# Editing a minibinder against D-alanine--poly(phosphoribitol) ligase subunit 2

The target is bacterial D-alanine--poly(phosphoribitol) ligase subunit 2.

Target sequence: MIPEEIIRNHIAKNILFNDKGYPYSDEASFVEEGIIDSMNVMEMILFVEENFGIEVADEEIIPDNFNSVRKMADYIRRKAPVTVG

Starting minibinder: SERREREEFTLTVRRERPDGEMETYRVRIVINSRIRGDRGRRDVEIDVDGRVREFTVDLDVRGMADARADAIVAFFVIEEILEVIDEIQEEEQ

Predicted structure:
């Protein structure tokens, strides 16, 4: 399952409470669309750390890394261990 | 108990225009923080080249280090500055 699918399902279930899934584009701004606000951004960061096994440093908590499904997925891919084939 | 702080920052942001030229924006940020119990409220004012915006960042700071709370506030401040810069650039097109 690709990171985008995991992120979409988490947000739909736990933030939007939408059993029909994530209704936005992967490029949609979380802040502009009101999907994520200041009260739930920590839960989003914890979700990323727990589900993808990465550590999010304070200085990495920036819009370019977290303000859409696409941005979060790209961040996760950059942080994932490199597999040497 | 309650903790209150006022912080003011002035900085310069360089951002590429759609035509490829780099543009400079002067940004002033004022943050009035009020932390009570497990809630942290920040009332933010930004001024981007004379365009003023005001907003609030309200956090559940339970078990959260000050540095992490500051990073989350900065996340929303940065997003708003970029939004104002985008508006300026659109109007210049």
């Amino acid at each position: 399952m690709i990171p985008e699918e995991i992120i979409r399902n988490h947000i739909a279930k736990n933030i939007l409470f939408n059993d029909k899934g994530y209704p936005y584009s992967d490029e949609a701004s979380f802040v502009e669309e009101g999907i994520i606000d200041s009260m739930n951004v920590m839960e989003m960061i914890l979700f990323v750390e727990e589900n993808f096994g990465i550590e999010v440093a304070d200085e990495e908590i920036i819009p370019d890394n977290f303000n859409s499904v696409r941005k979060m997925a790209d961040y996760i891919r950059r942080k994932a261990p490199v597999t040497v084939g | 108990s309650e903790r209150r702080e006022r912080e003011e920052f002035t900085l310069t942001v360089r951002r590429e225009r759609p035509d490829g030229e780099m543009e400079t924006y002067r940004v002033r940020i004022v943050i009035n923080s009020r932390i009570r119990g497990d809630r942290g409220r920040r009332d933010v004012e930004i001024d981007v080249d004379g365009r003023v915006r005001e907003f609030t960042v309200d956090l559940d700071v339970r078990g959260m280090a000050d540095a992490r709370a500051d990073a989350i506030v900065a996340f929303f401040v940065i997003e708003e500055i970029l939004e104002v810069i985008d508006e300026i650039q659109e109007e210049e097109q």

Every structure and outcome here is a prediction, with no binding experiment behind it.

## Mutant 1: R39Y and F75L

R39Y with F75L is predicted to weaken binding. Binder Arg39, on a strand, only grazes target Met39, and tyrosine makes no lasting contact. On the binder's helix, Phe75 rests against target Ile61, Ile62, Pro63, Phe66 and Asn67. Leucine loses Phe66 and Asn67, suggesting that it is too small to cover this largely nonpolar patch. The starting sequence remains the working design.

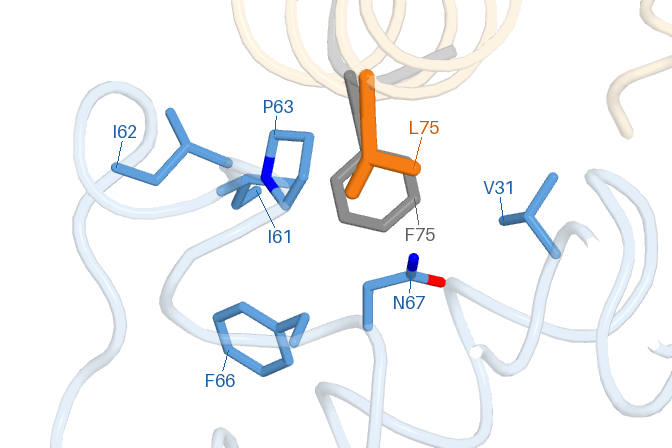
F75L, with the old side chain gray, the new one orange and target residues, including Pro63 and Phe66, blue. Throughout, dashed lines are the polar contacts of just the one model drawn; the description keeps to bonds found in a majority of the models.

## Mutant 2: A67K and F75L

Pairing A67K with F75L has a strongly negative predicted effect. Binder Ala67 originally brushes target Asp58, but the mutant cannot be placed reliably, so its contacts are unknown. Lysine may compound the loss of the aromatic ring at 75.

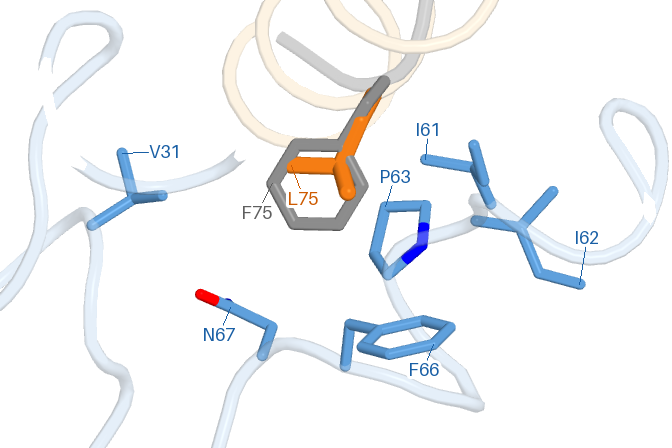
F75L beside target Ile61, Pro63 and Phe66.

## Mutant 3: R68H and E79S

Together, R68H and E79S are computed to be unfavorable. Binder Arg68 forms a salt bridge with target Asp58, lies against Ile61 and hydrogen-bonds to the Val56 backbone, while binder Glu79 hydrogen-bonds to target Asn67. The mutant's placement is uncertain, but both replacements are shorter and may fail to reach these partners.

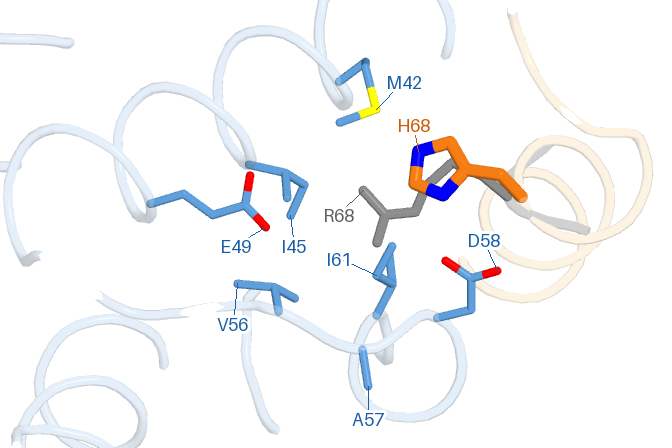
R68H near target Val56, Asp58 and Ile61.

## Mutant 4: D58N and F75I

With D58N and F75I, the modelled interface deteriorates sharply, leaving no dependable arrangement. The binder's Asp58 bonds to target Ser38 through its backbone, which asparagine could also do. Suspicion therefore falls more on isoleucine, whose branched shape differs from the flat ring it replaces.

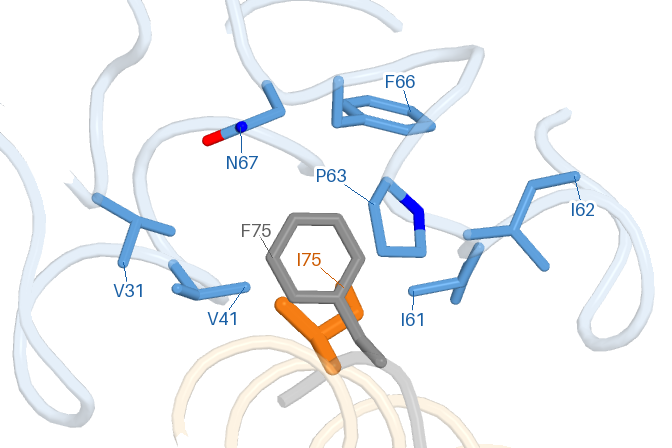
F75I among target Ile61, Ile62, Pro63 and Phe66.

## Mutant 5: D58E and I72V

D58E and I72V leave predicted binding about the same. Binder Glu58 keeps the backbone hydrogen bond to target Ser38. Binder Val72 still meets target Val41, and both it and binder Arg68 now touch target Met42. These conservative edits seem tolerated, but neither is carried forward.

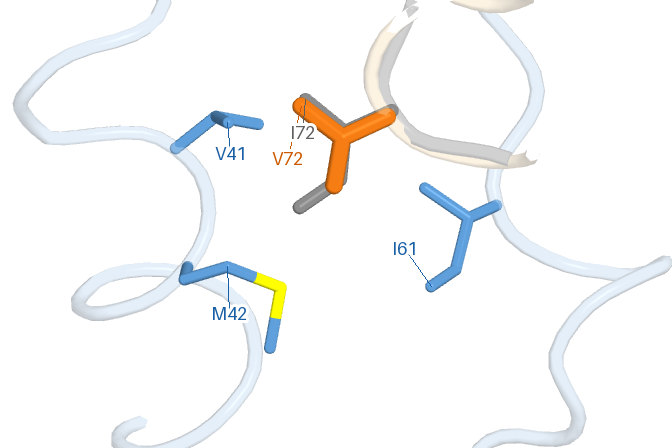
I72V beside target Val41, Met42 and Ile61.

## Mutant 6: V57I and F75M

V57I plus F75M is predicted to destabilize the complex severely. Binder Val57 only skims target Ser38, so the well-packed Phe75 seems the more consequential loss. Flexible methionine may be a poor substitute for a rigid ring, though no trustworthy pose is available to show this.

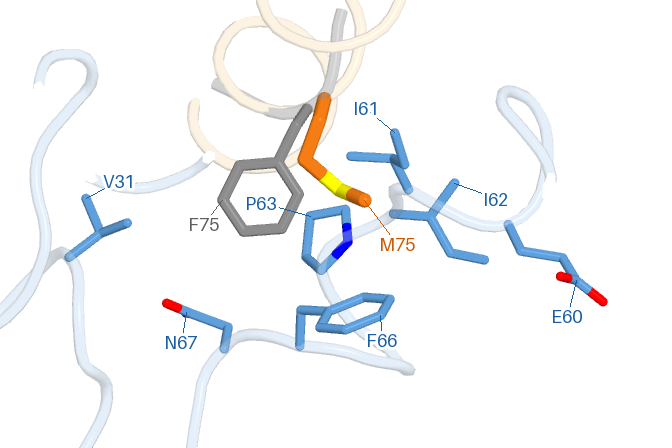
F75M overlaid on the working design's pose, near target Ile61, Pro63 and Phe66.

## Mutant 7: A71H and F76Y

The predicted effect of A71H with F76Y is strongly negative. Binder Ala71 sits against target Asp58 and Ile61, and binder Phe76 against target Val31, Asp37, Ser38 and Val41. Both edits add bulk and polarity where space may be tight, and either could explain why the mutant finds no convincing fit.

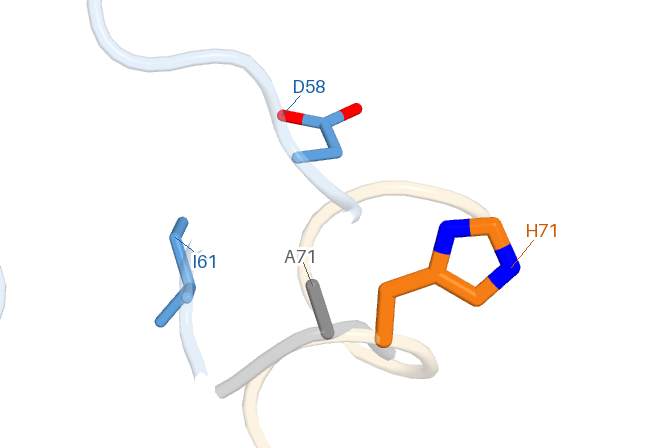
A71H superimposed on the working design's pose, beside target Asp58 and Ile61.

## Mutant 8: L82Q and E91A

L82Q and E91A are predicted to strengthen binding. Neither of these positions on the binder's helix holds a steady target contact before or after, so contacts do not explain the gain. Removing a negative charge may help against this acidic target, but the edits are not tested separately. Both enter the working design.

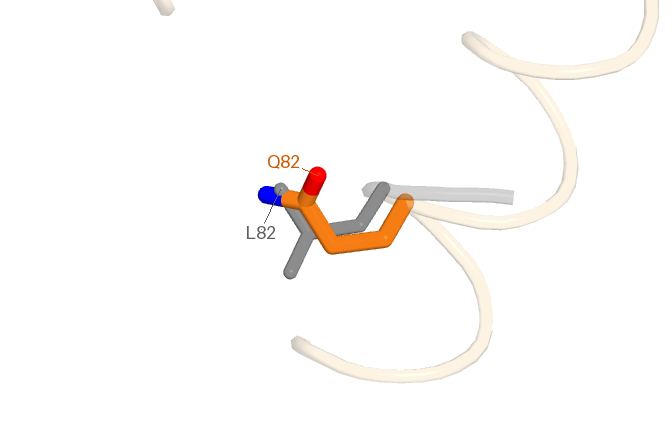
L82Q, with no target residue close enough to draw.

## Mutant 9: V57H and L59T

V57H combined with L59T is computed to be unfavorable. Binder His57 grazes target Ser38 much as valine does. Binder Leu59 packs against that serine, whereas threonine only brushes target Met39. The lost strand packing may outweigh changes along the binder's helix, which gains contacts with target Ile36, Ser38 and Asn67 and no longer holds its acids near Glu32.

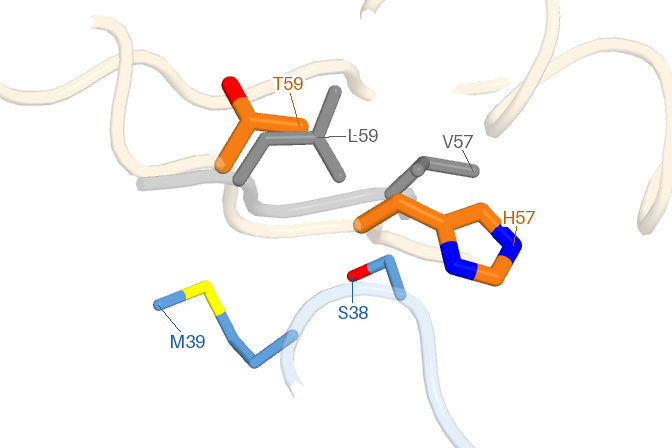
L59T and V57H near target Ser38 and Met39.

## Mutant 10: T12V and E83R

For T12V with E83R, the predicted effect is roughly neutral. Binder position 12, on a strand, makes no persistent contact either way. Binder Glu83 lies near the like-charged target Glu32. Arginine should relieve that repulsion, yet it only lightly touches target Val31 and Glu32. The working design is unchanged.

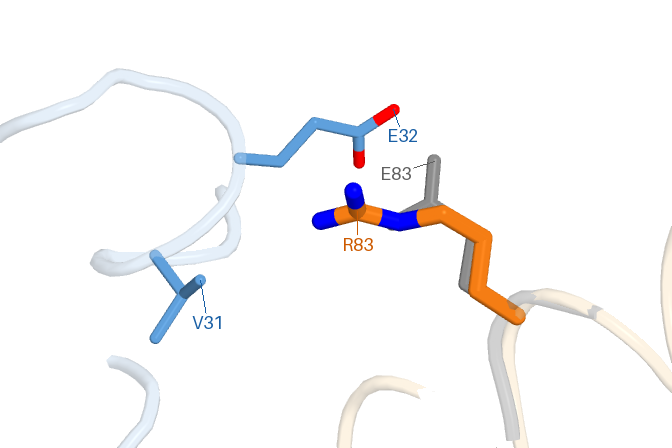
E83R beside target Val31 and Glu32.

## Mutant 11: D58N and F75Y

The modelled interface deteriorates with D58N and F75Y. Binder Asn58 preserves the backbone bond to target Ser38. Binder Tyr75 keeps the ring's packing and adds hydrogen bonds to target Asn67 and the Phe66 backbone, so the contacts offer no clear explanation. Perhaps stripping water from the hydroxyl costs more than those bonds repay, or the edit at 58 is responsible.

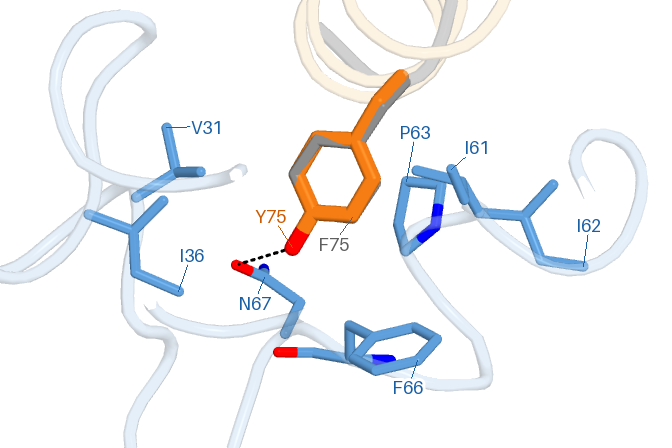
F75Y among target Pro63, Phe66 and Asn67.

## Mutant 12: A67K and E79R

A67K and E79R are predicted to destabilize the complex. Binder Lys67 gains a salt bridge to target Glu59. Binder Arg79 stays against target Val31 and ends the like-charge pairing with Glu32, but gives up the hydrogen bond to Asn67. That loss may contribute, and better-matched charges evidently do not guarantee a better prediction.

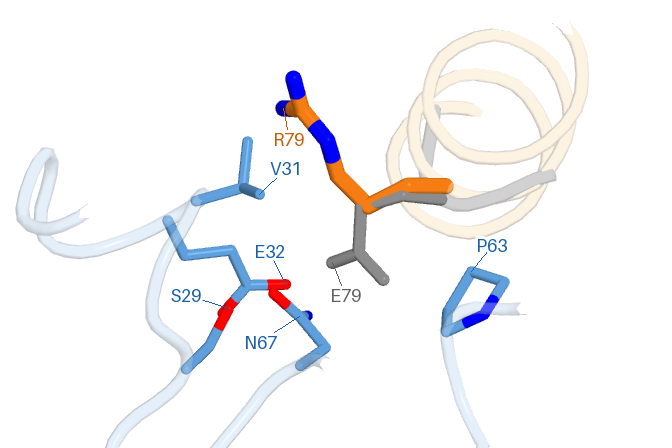
E79R near target Val31, Glu32 and Asn67.

## Mutant 13: V57A and F75I

V57A with F75I is computed to be highly unfavorable. The new contacts cannot be read with confidence, but binder Val57 has only a glancing contact with target Ser38 to lose. Isoleucine at 75 has now fared badly with different companion edits, which points toward the missing ring.

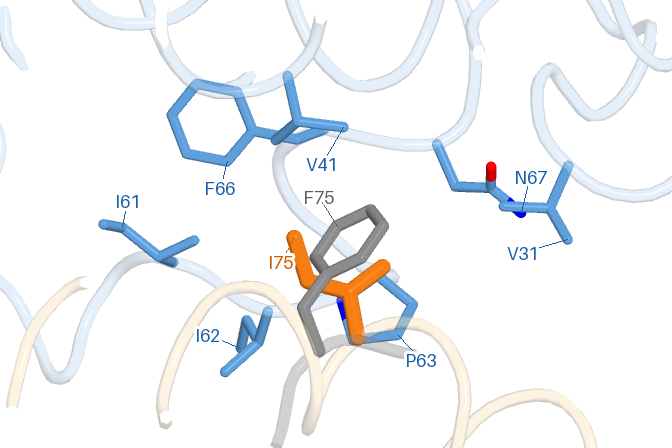
F75I beside target Ile61, Pro63 and Phe66.

## Mutant 14: T12E and F76R

T12E and F76R are predicted to weaken binding greatly, and no reliable pose emerges. Binder Thr12 has no stable target contact, whereas Phe76 covers target Val31 and Val41. Placing a charge against those nonpolar side chains is probably costly, even with target Asp37 nearby.

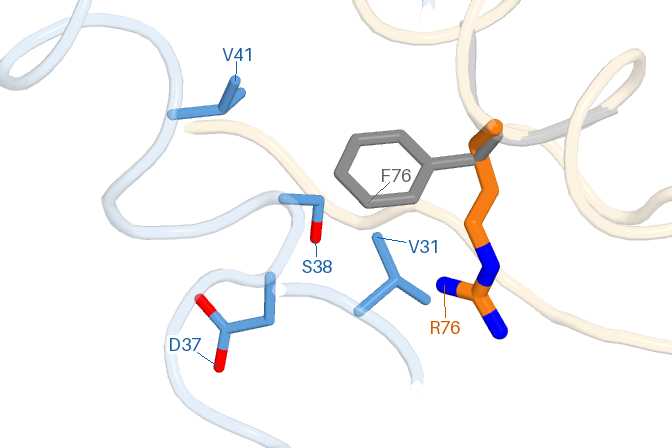
F76R overlaid on the working design's pose, near target Val31, Asp37 and Val41.

## Mutant 15: F75Y and F76A

Under F75Y and F76A, the modelled interface deteriorates drastically, and the binder's position becomes uncertain. Tyrosine at 75 is compatible with a defined pose in mutant 11, so alanine is the likelier cause. Its methyl group could hardly fill the space between binder position 76 and target Val31 and Val41.

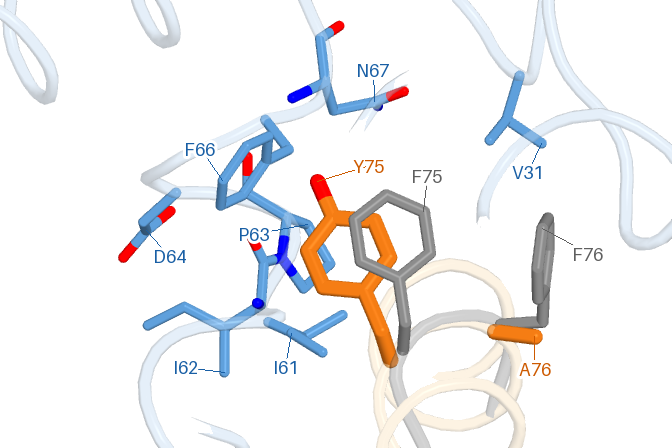
F75Y and F76A superimposed on the working design's pose, near target Val31, Pro63 and Phe66.

## Mutant 16: F76H and E83D

F76H plus E83D has a large negative predicted effect. Without a credible pose, only chemistry can suggest why. Aspartate retains the binder's negative charge near target Glu32, while histidine, although aromatic, is smaller and more polar than phenylalanine and probably suits the target's valines poorly.

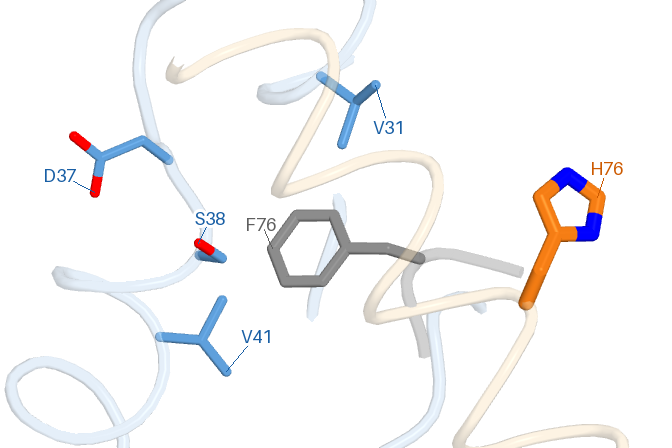
F76H among target Val31, Asp37, Ser38 and Val41.

## Mutant 17: A67G and R68Y

A67G and R68Y are predicted to destabilize the complex markedly, leaving its geometry unresolved. Tyrosine cannot reproduce binder Arg68's salt bridge to target Asp58, and glycine may loosen the binder's helix just beside it. Either edit or both could be at fault.

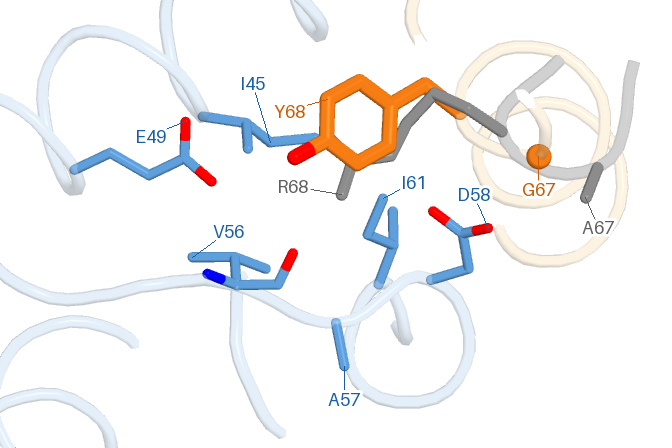
R68Y and A67G overlaid on the working design's pose, near target Val56, Asp58 and Ile61.

## Mutant 18: E80R and E83R

With E80R and E83R, the modelled interface improves greatly. Binder Arg83 now packs against target Glu32, replacing a like-charged neighbor, while position 80 has no steady contact before or after. Binder Glu79 gains packing on target Pro63 and loses its hydrogen bond to Asn67, so that bond appears dispensable here.

Because E83R brings no gain alongside T12V, the benefit may depend on reversing both charges, making this stretch of helix more attractive to an acidic target. Both edits join the working design.

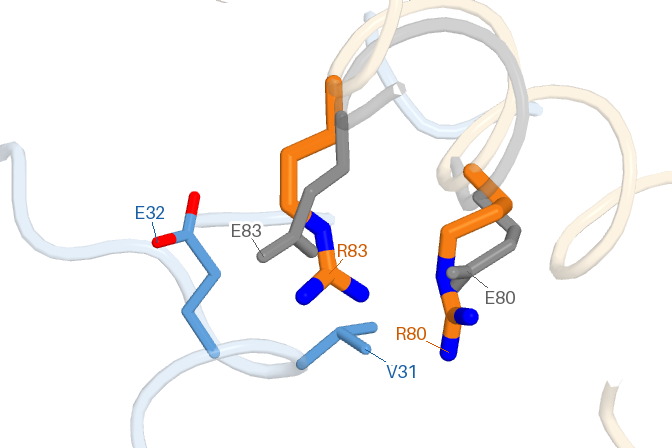
E83R and E80R with target Val31 and Glu32.

## Mutant 19: F75R and Q82N

F75R with Q82N is computed to be very unfavorable, and the binder adopts a different pose. Binder Arg75 leaves the nonpolar patch to lie against target Leu46 and form salt bridges with Glu43 and Glu50. Binder Gln82, which by now hydrogen-bonds to target Asp64, becomes an asparagine that merely grazes target Phe17. The new salt bridges apparently cannot replace the original packing, and neither edit is kept.

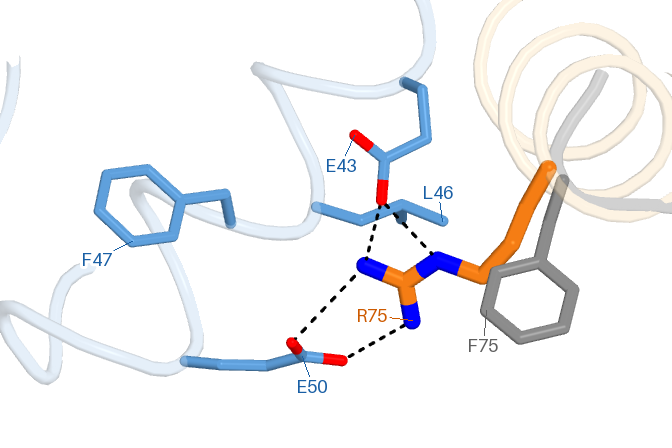
F75R near target Glu43, Leu46 and Glu50, with the old binder laid onto the new pose.

## What the predictions favor

The best design overall is mutant 18, which carries E80R, L82Q, E83R and E91A and is predicted to bind far better than the start.

Final sequence: SERREREEFTLTVRRERPDGEMETYRVRIVINSRIRGDRGRRDVEIDVDGRVREFTVDLDVRGMADARADAIVAFFVIERIQRVIDEIQEAEQ

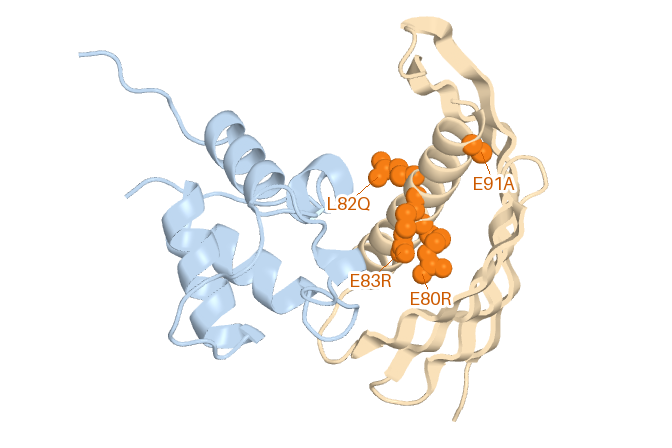
The final complex, with the target pale blue, the binder pale orange and side chains that differ from the start as orange spheres.

The predictions favor a binder helix with adjacent phenylalanines: Phe75 against target Ile61, Ile62, Pro63 and Phe66, and Phe76 against target Val31, Asp37, Ser38 and Val41. Binder Arg68 supplies a long, positive side chain for target Asp58 and the Val56 backbone. Every mutant that replaces one of these residues fares worse, although each carries a second edit.

Around this core, the modelled binder keeps a small Ala71, an aliphatic residue at 72 for target Val41 and Met42, and Ile78 for target Pro63. Its strand meets target Ser38 through Leu59 and the backbone of position 58. Farther along the helix, binder Glu79 rests on target Val31 and Pro63, a polar Gln82 reaches target Asp64, and arginines at 80 and 83 are favored together, the latter meeting target Glu32.

The predictions argue against shrinking either phenylalanine, making either polar or charged, or trading established packing for extra hydrogen bonds and salt bridges.